A nanobody against an Actinoplanes C2H2-type domain-containing protein

The starting design is a 120-residue nanobody set against a C2H2-type domain-containing protein from Actinoplanes. All structures and outcomes here are computed predictions, and none has been measured in an assay.

Target sequence: MREAVVPYDCADCGHDATAAFGELLLHGRLHWSLSHACAAGPIEACGRDESPTGLRQALLDQCGTYHLRLLSGDHVRVMKVLRDRGTSLRDIPAAVAALRDPGLPGTEAELRLLATHLAAIGATVRLERPG

Starting nanobody, numbered sequentially along the chain: EVQLAESGGGLVEPGGSLRLSCAASGRIDDILRRGWGRQAPGKQRELVATINRDGSTNYVDSVKGRFTISRDNAKNTVYLQMNSLKPEDTAVYYCNAVIILGDGRAALSWGQGTQVTVSS

This is the structural model for those sequences.
Amino acid sequence: MREAVVPYDCADCGHDATAAFGELLLHGRLHWSLSHACAAGPIEACGRDESPTGLRQALLDQCGTYHLRLLSGDHVRVMKVLRDRGTSLRDIPAAVAALRDPGLPGTEAELRLLATHLAAIGATVRLERPG
Amino acid sequence: EVQLAESGGGLVEPGGSLRLSCAASGRIDDILRRGWGRQAPGKQRELVATINRDGSTNYVDSVKGRFTISRDNAKNTVYLQMNSLKPEDTAVYYCNAVIILGDGRAALSWGQGTQVTVSS
Repeated sequence: MREAVVPYDCADCGHDATAAFGELLLHGRLHWSLSHACAAGPIEACGRDESPTGLRQALLDQCGTYHLRLLSGDHVRVMKVLRDRGTSLRDIPAAVAALRDPGLPGTEAELRLLATHLAAIGATVRLERPG
Repeated sequence: EVQLAESGGGLVEPGGSLRLSCAASGRIDDILRRGWGRQAPGKQRELVATINRDGSTNYVDSVKGRFTISRDNAKNTVYLQMNSLKPEDTAVYYCNAVIILGDGRAALSWGQGTQVTVSS
């Protein structure tokens, strides 16, 4: 699991505290967590499917942006996978193009989930680590 | 900054009910978790109930079946319905939130508290 350290304003221990933000895959779904170890006890928040945008950006900044490349796969089936993930009809052509070149950017967990769905329809993909 | 305002506390007989409310205001980009804690005199504040962004809830064992947390996202308000109240529920009740601030930082905030007293 990749984790980012983010600034955390804790009412119990101070304005310059930190929390850990992470994403992971459980049961075919993306899960995220924000955790802060505090003398008053641990503080956690969590959710599924869509990470909070600012925390997601911290993960990209600190752990790097991954890219998923589509090497082969049926065009219509790939579009359906993207549609089922919530990509709007307007954005599908750009997302498919990005998958081919230079790679669709994202966090490791997001792209491993997408890779799983693409592999299930017979597509061949490559997950590219940050630089 | 973020402000949390509790209301609904008071004096109630054992077996009675109260409903607490907590409205959130200020610069809030996202609310990740809302909750309630309580602090009796001479004791540490304990977490009582939480509700996550996805609506899932958790309760401390001593209140399960008696207390219910709920929320109204349109009003940025969380509620604690307290039924079958006991003298040991007497405490100052504080709401809390884990939030994303307007500048992108994460934060835990607590309200100033509302007194609940369960006594005959």

The binder's CDR3 runs alongside a target strand, with the backbones of A106 and L108 hydrogen-bonded to the target's P7 to A11 stretch. In CDR1, L32 rests against target W32 and P52, and R33 hydrogen-bonds to the backbone of target E44. Salt bridges join binder R45, D54 and R105 to target D12, R48 and D9, respectively. Each variant is made from the best design so far, the current lead, and compared with it.

1. It would seem that L32I+I100P leaves predicted affinity for the target much lower. In the lead, L32 touches target W32 and P52, and CDR3's I100 touches target L55. The variant cannot be placed reliably. Altered hydrophobic fit or a proline-constrained loop could be responsible, and the starting design remains the lead.

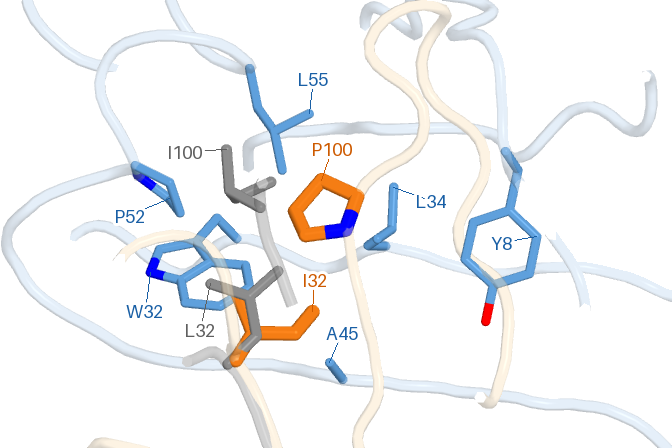
L32I+I100P laid onto the earlier pose near target W32, P52 and L55, with old side chains gray, new ones orange and target residues blue. In every panel, a dashed line is a polar contact in that particular model; the text follows the consensus of the predictions, so the two can differ.

2. Within the binder, the D54S+A107H change decreases predicted affinity. Serine removes the CDR2 charge that pairs with target R48, while histidine adds a ring where CDR3's small A107 meets target D9. No dependable pose emerges, and the two effects cannot be separated. Neither replacement is kept.

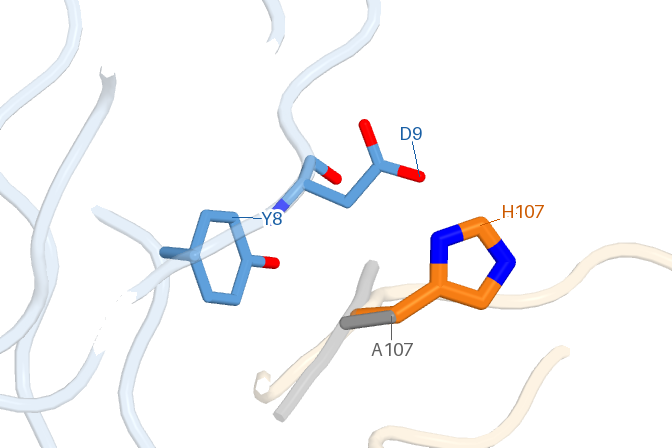
A107H beside target Y8 and D9.

3. Introducing A107P sharply lowers the computed affinity. Position 107 lies between the binder residues whose backbones pair with the target strand. The variant's pose is uncertain, but proline's restricted backbone plausibly disturbs that pairing. Alanine stays.

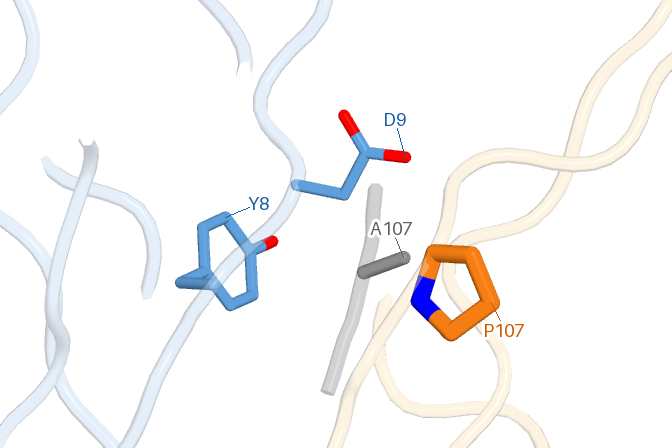
A107P beside target Y8 and D9.

4. A106H appears to leave predicted affinity far lower. A106 lies against target Y8 while its backbone bonds to target P7 and D9. No reliable arrangement is found with histidine, whose ring may be too large for so close an approach. The lead stands.

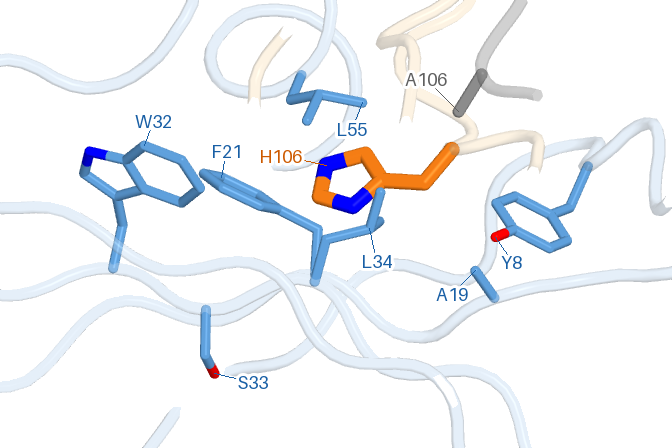
A106H laid onto the earlier pose near target Y8, W32, L34 and L55.

5. The R53I+A107Y change decreases the binder's modelled affinity. CDR2's R53 only grazes the target around W32, C46 and P52, and isoleucine removes its charge and reach. Tyrosine puts a large ring at the position facing target D9. With the pose unresolved, either could be at fault, and both are dropped.

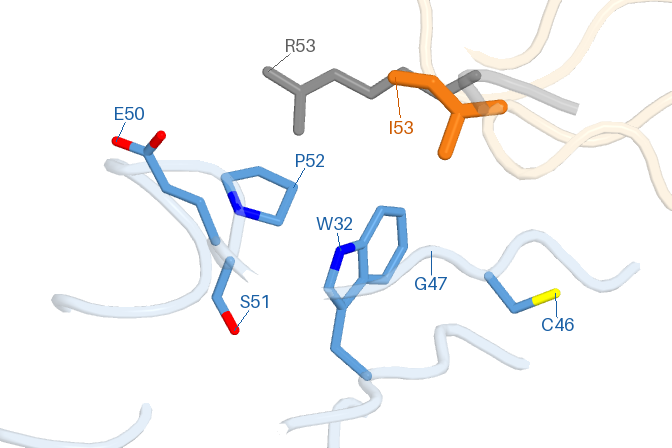
R53I near target W32, C46, E50 and P52.

6. Introducing A107W lowers predicted affinity. Alanine's contact with target D9 gives way to an uncertain pose. Made alone, this replacement suggests that a bulky side chain fits poorly beside the paired backbones, and it is not retained.

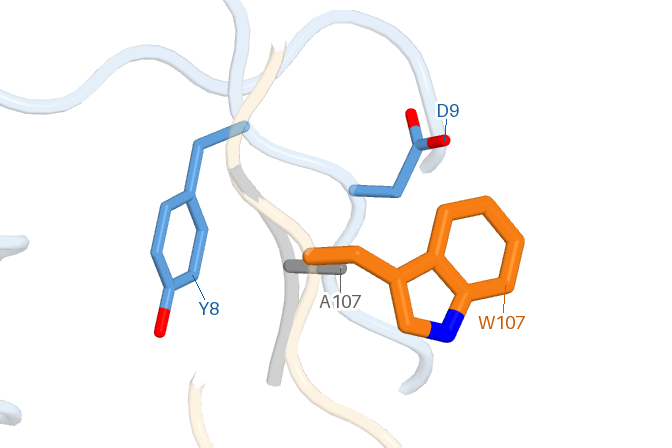
A107W beside target Y8 and D9.

7. It would seem that L32R+D54V leaves computed affinity much lower. Arginine brings charge to the nonpolar patch of target W32 and P52, and valine cannot form the salt bridge with target R48. Both are plausible costs, but the variant has no trustworthy pose to tell them apart. The lead is unchanged.

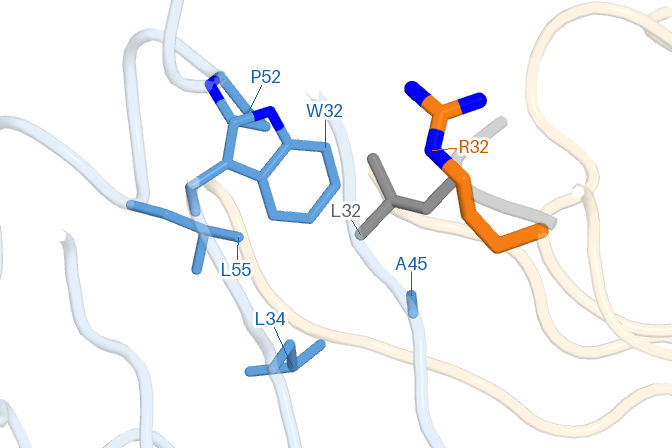
L32R near target W32, L34, P52 and L55.

8. Within the binder, A107V decreases predicted affinity. Even this modest enlargement beside target D9 leaves the placement uncertain. Together with the other replacements at 107, it suggests little tolerance for anything larger or stiffer than alanine, which stays.

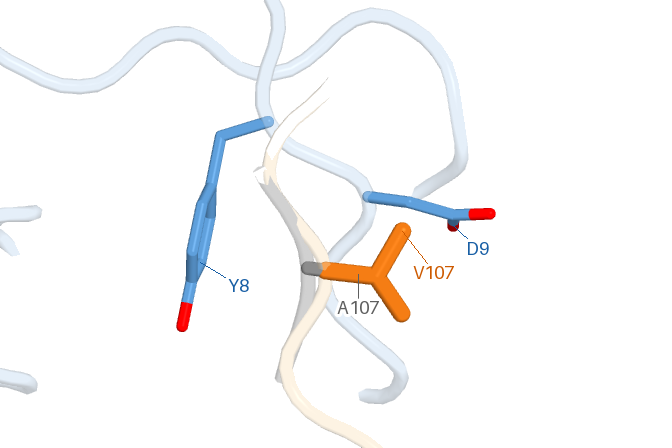
A107V beside target Y8 and D9.

9. Introducing A106F+A107Y greatly lowers modelled affinity. Aromatic rings replace the methyl groups that meet target Y8 and D9, and no convincing complex results. Crowding along the strand would fit the earlier single replacements at both positions. The pair is discarded.

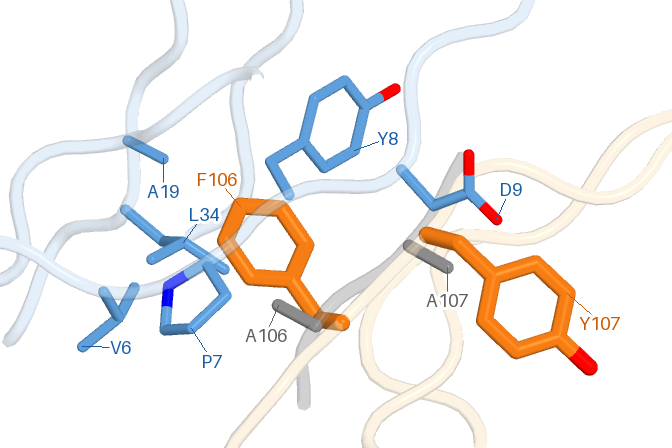
A106F+A107Y near target P7, Y8, D9 and L34.

10. G104T+A107G appears to leave predicted affinity higher. In CDR3, G104 has no steady target contact, whereas T104 reaches A58 on a target helix. G107 only brushes target Y8 and D9. Elsewhere, binder R33 gains contact with target A45, and binder N52 touches target C46 and hydrogen-bonds to its backbone. The R45 salt bridge to target D12 and the L108 backbone bond to target A11 are lost. The new helix contact, extra freedom at 107 or both may let the binder settle better. The pair is carried forward as the current lead.

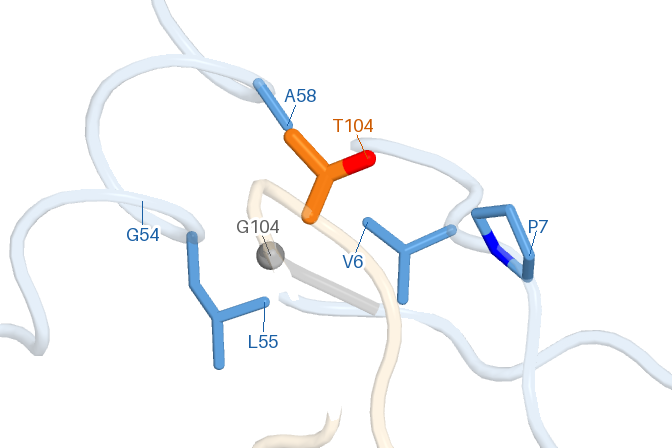
G104T near target G54, L55 and A58.

11. The L32I change decreases the binder's predicted affinity. Isoleucine keeps contact with target W32 but trades target P52 for A45, and the return of binder R45's salt bridge to target D12 does not compensate. As the two side chains are isomers, shape probably matters here as well as hydrophobicity. Leucine stays.

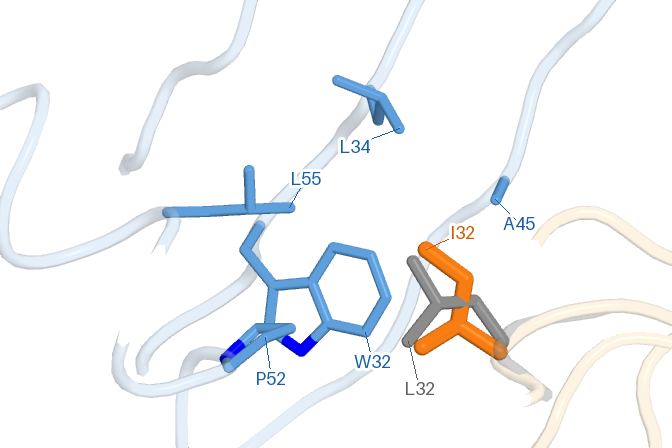
L32I near target W32, A45 and P52.

12. Introducing L101S lowers computed affinity. In the current lead, CDR3's L101 lies against target D9, a contact that serine does not sustain. The binder also loses the N52 hydrogen bond to target C46 and the T104 contact with target A58. In exchange, binder R53 engages target W32 and the E50 backbone, and binder R105 leans on target D9. Leucine may help hold the loop in position, and it is retained.

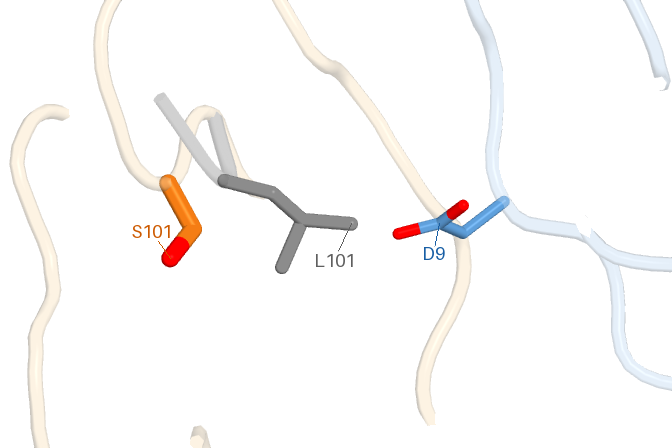
L101S beside target D9.

13. It would seem that N52D leaves predicted affinity about where it was. CDR2's N52 touches target C46 and bonds to its backbone, while aspartate makes no lasting contact. That interaction therefore seems to contribute little. The lead keeps asparagine.

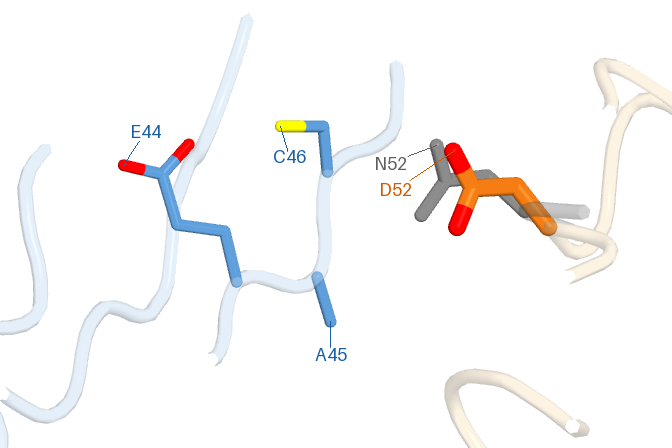
N52D near target E44, A45 and C46.

14. Within the binder, L101P+G107A greatly decreases modelled affinity. Proline replaces the leucine that meets target D9, and alanine restores a methyl group near target Y8 and D9. The pose becomes unreliable. Since the starting design accommodates A107, proline is the likelier cause, though this variant does not isolate it. Neither is kept.

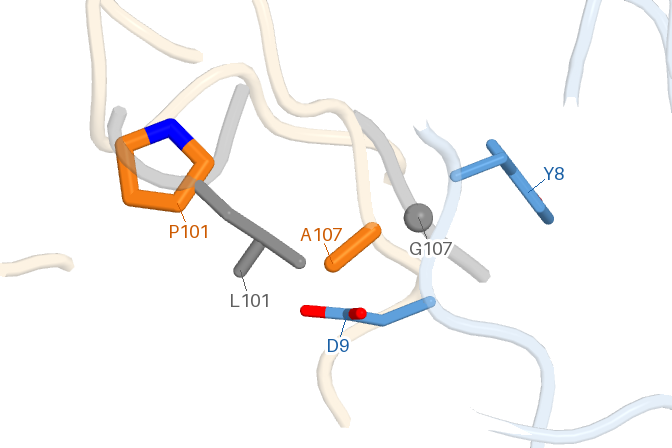
L101P+G107A near target Y8 and D9.

15. Introducing L32A+I100V sharply lowers predicted affinity. Both side chains shrink near target P52, which L32 contacts along with target W32, and which I100 now only skims. No reliable pose remains. Lost hydrophobic contact is a reasonable explanation, although its division between the positions is unknown. The lead stands.

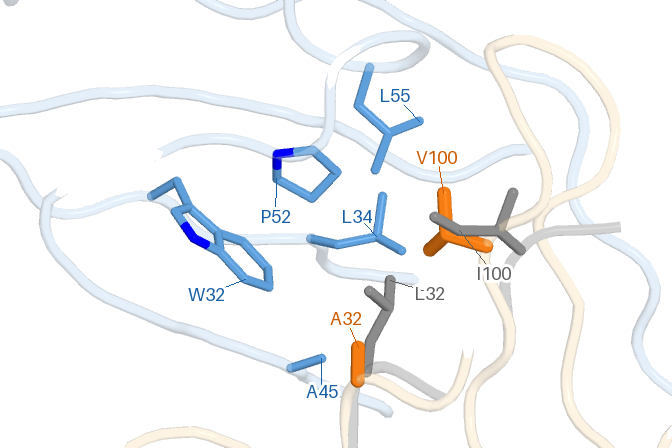
L32A+I100V laid onto the earlier pose near target W32, P52 and L55.

16. L108N appears to leave predicted affinity higher. L108 touches target Y8 and I43 and pairs its backbone with target D9. Asparagine gives up I43, keeps the other contacts, and adds hydrogen bonds to target Y8 and the backbone of target A11. Binder I100 also settles against target P52. A small amide seems to suit the polar groups along this strand better than leucine does. This variant becomes the current lead.

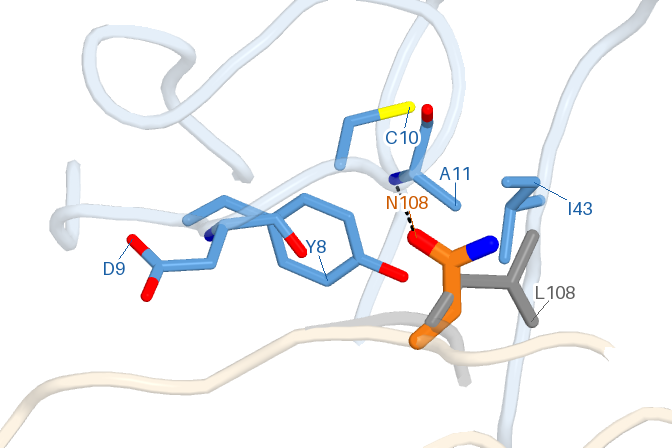
L108N near target Y8, D9, A11 and I43.

17. The R33V change greatly decreases computed affinity. Valine still touches target A45 but cannot make arginine's hydrogen bond to the target E44 backbone. Binder N108 also loses its bond to target A11. Arginine's long, hydrogen-donating side chain probably anchors CDR1 to this second strand, and it stays.

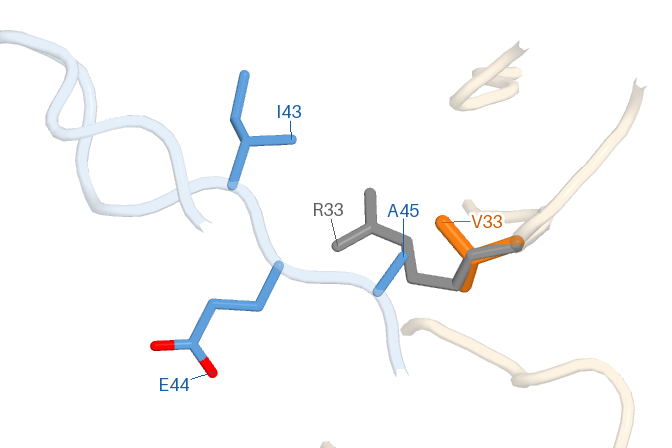
R33V near target I43, E44 and A45.

18. Introducing D103P keeps predicted affinity roughly the same. At this CDR3 position, both residues make only glancing contact with target G54 and L55. The binder's I100 contact with target P52 and N108 bond to target A11 disappear at little apparent cost, so neither seems essential. The lead keeps aspartate.

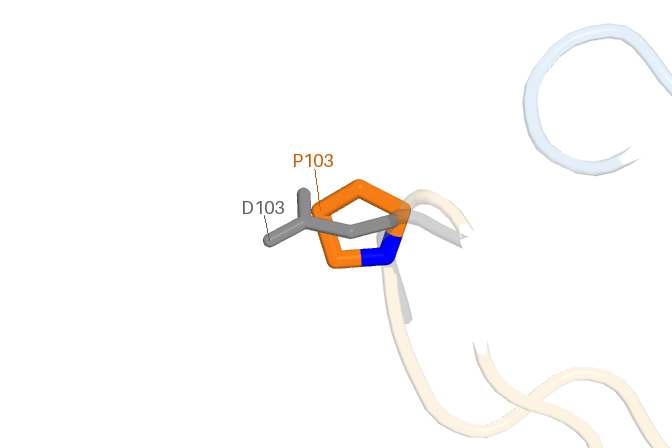
D103P, with no target residue close enough to be drawn.

The best design overall is variant 16, carrying G104T+A107G+L108N. Its predicted binding is far better than that of the start, and its interface is modelled with moderate confidence. In that model, binder R45 again pairs with target D12, and binder R105 also bonds to the backbone of target H15.

Final sequence: EVQLAESGGGLVEPGGSLRLSCAASGRIDDILRRGWGRQAPGKQRELVATINRDGSTNYVDSVKGRFTISRDNAKNTVYLQMNSLKPEDTAVYYCNAVIILGDTRAGNSWGQGTQVTVSS

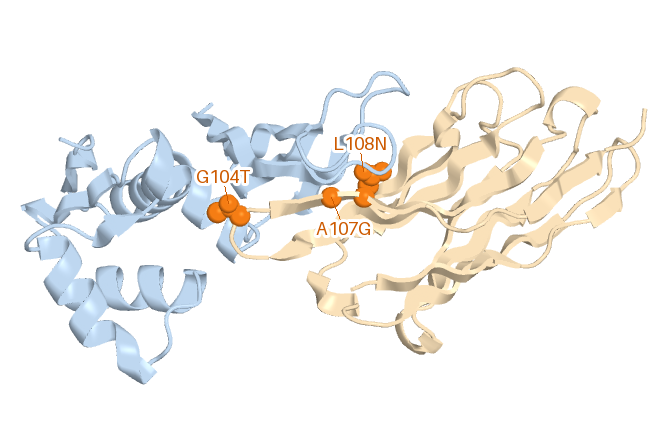
The whole final complex, with the target pale blue, the binder pale orange and side chains that differ from the start as orange spheres.

The predictions favor a binder whose CDR3 pairs closely with the target's P7 to A11 stretch. That means small residues at binder positions 106 and 107, asparagine at 108 to hydrogen-bond with target Y8, and leucine at 101 against target D9. Threonine at 104, reaching target A58, and glycine at 107 are favored as a pair. In CDR1, the predictions favor leucine at 32 for target W32 and P52, and arginine at 33 for the target E44 backbone. The salt bridges from binder R45, D54 and R105 are present in the best design, though none is tested alone, while binder positions 52 and 103 each tolerate the replacement tried. The changes to avoid are added bulk at 106 or 107, proline at 107, reshaping L32, and shortening R33 or L101.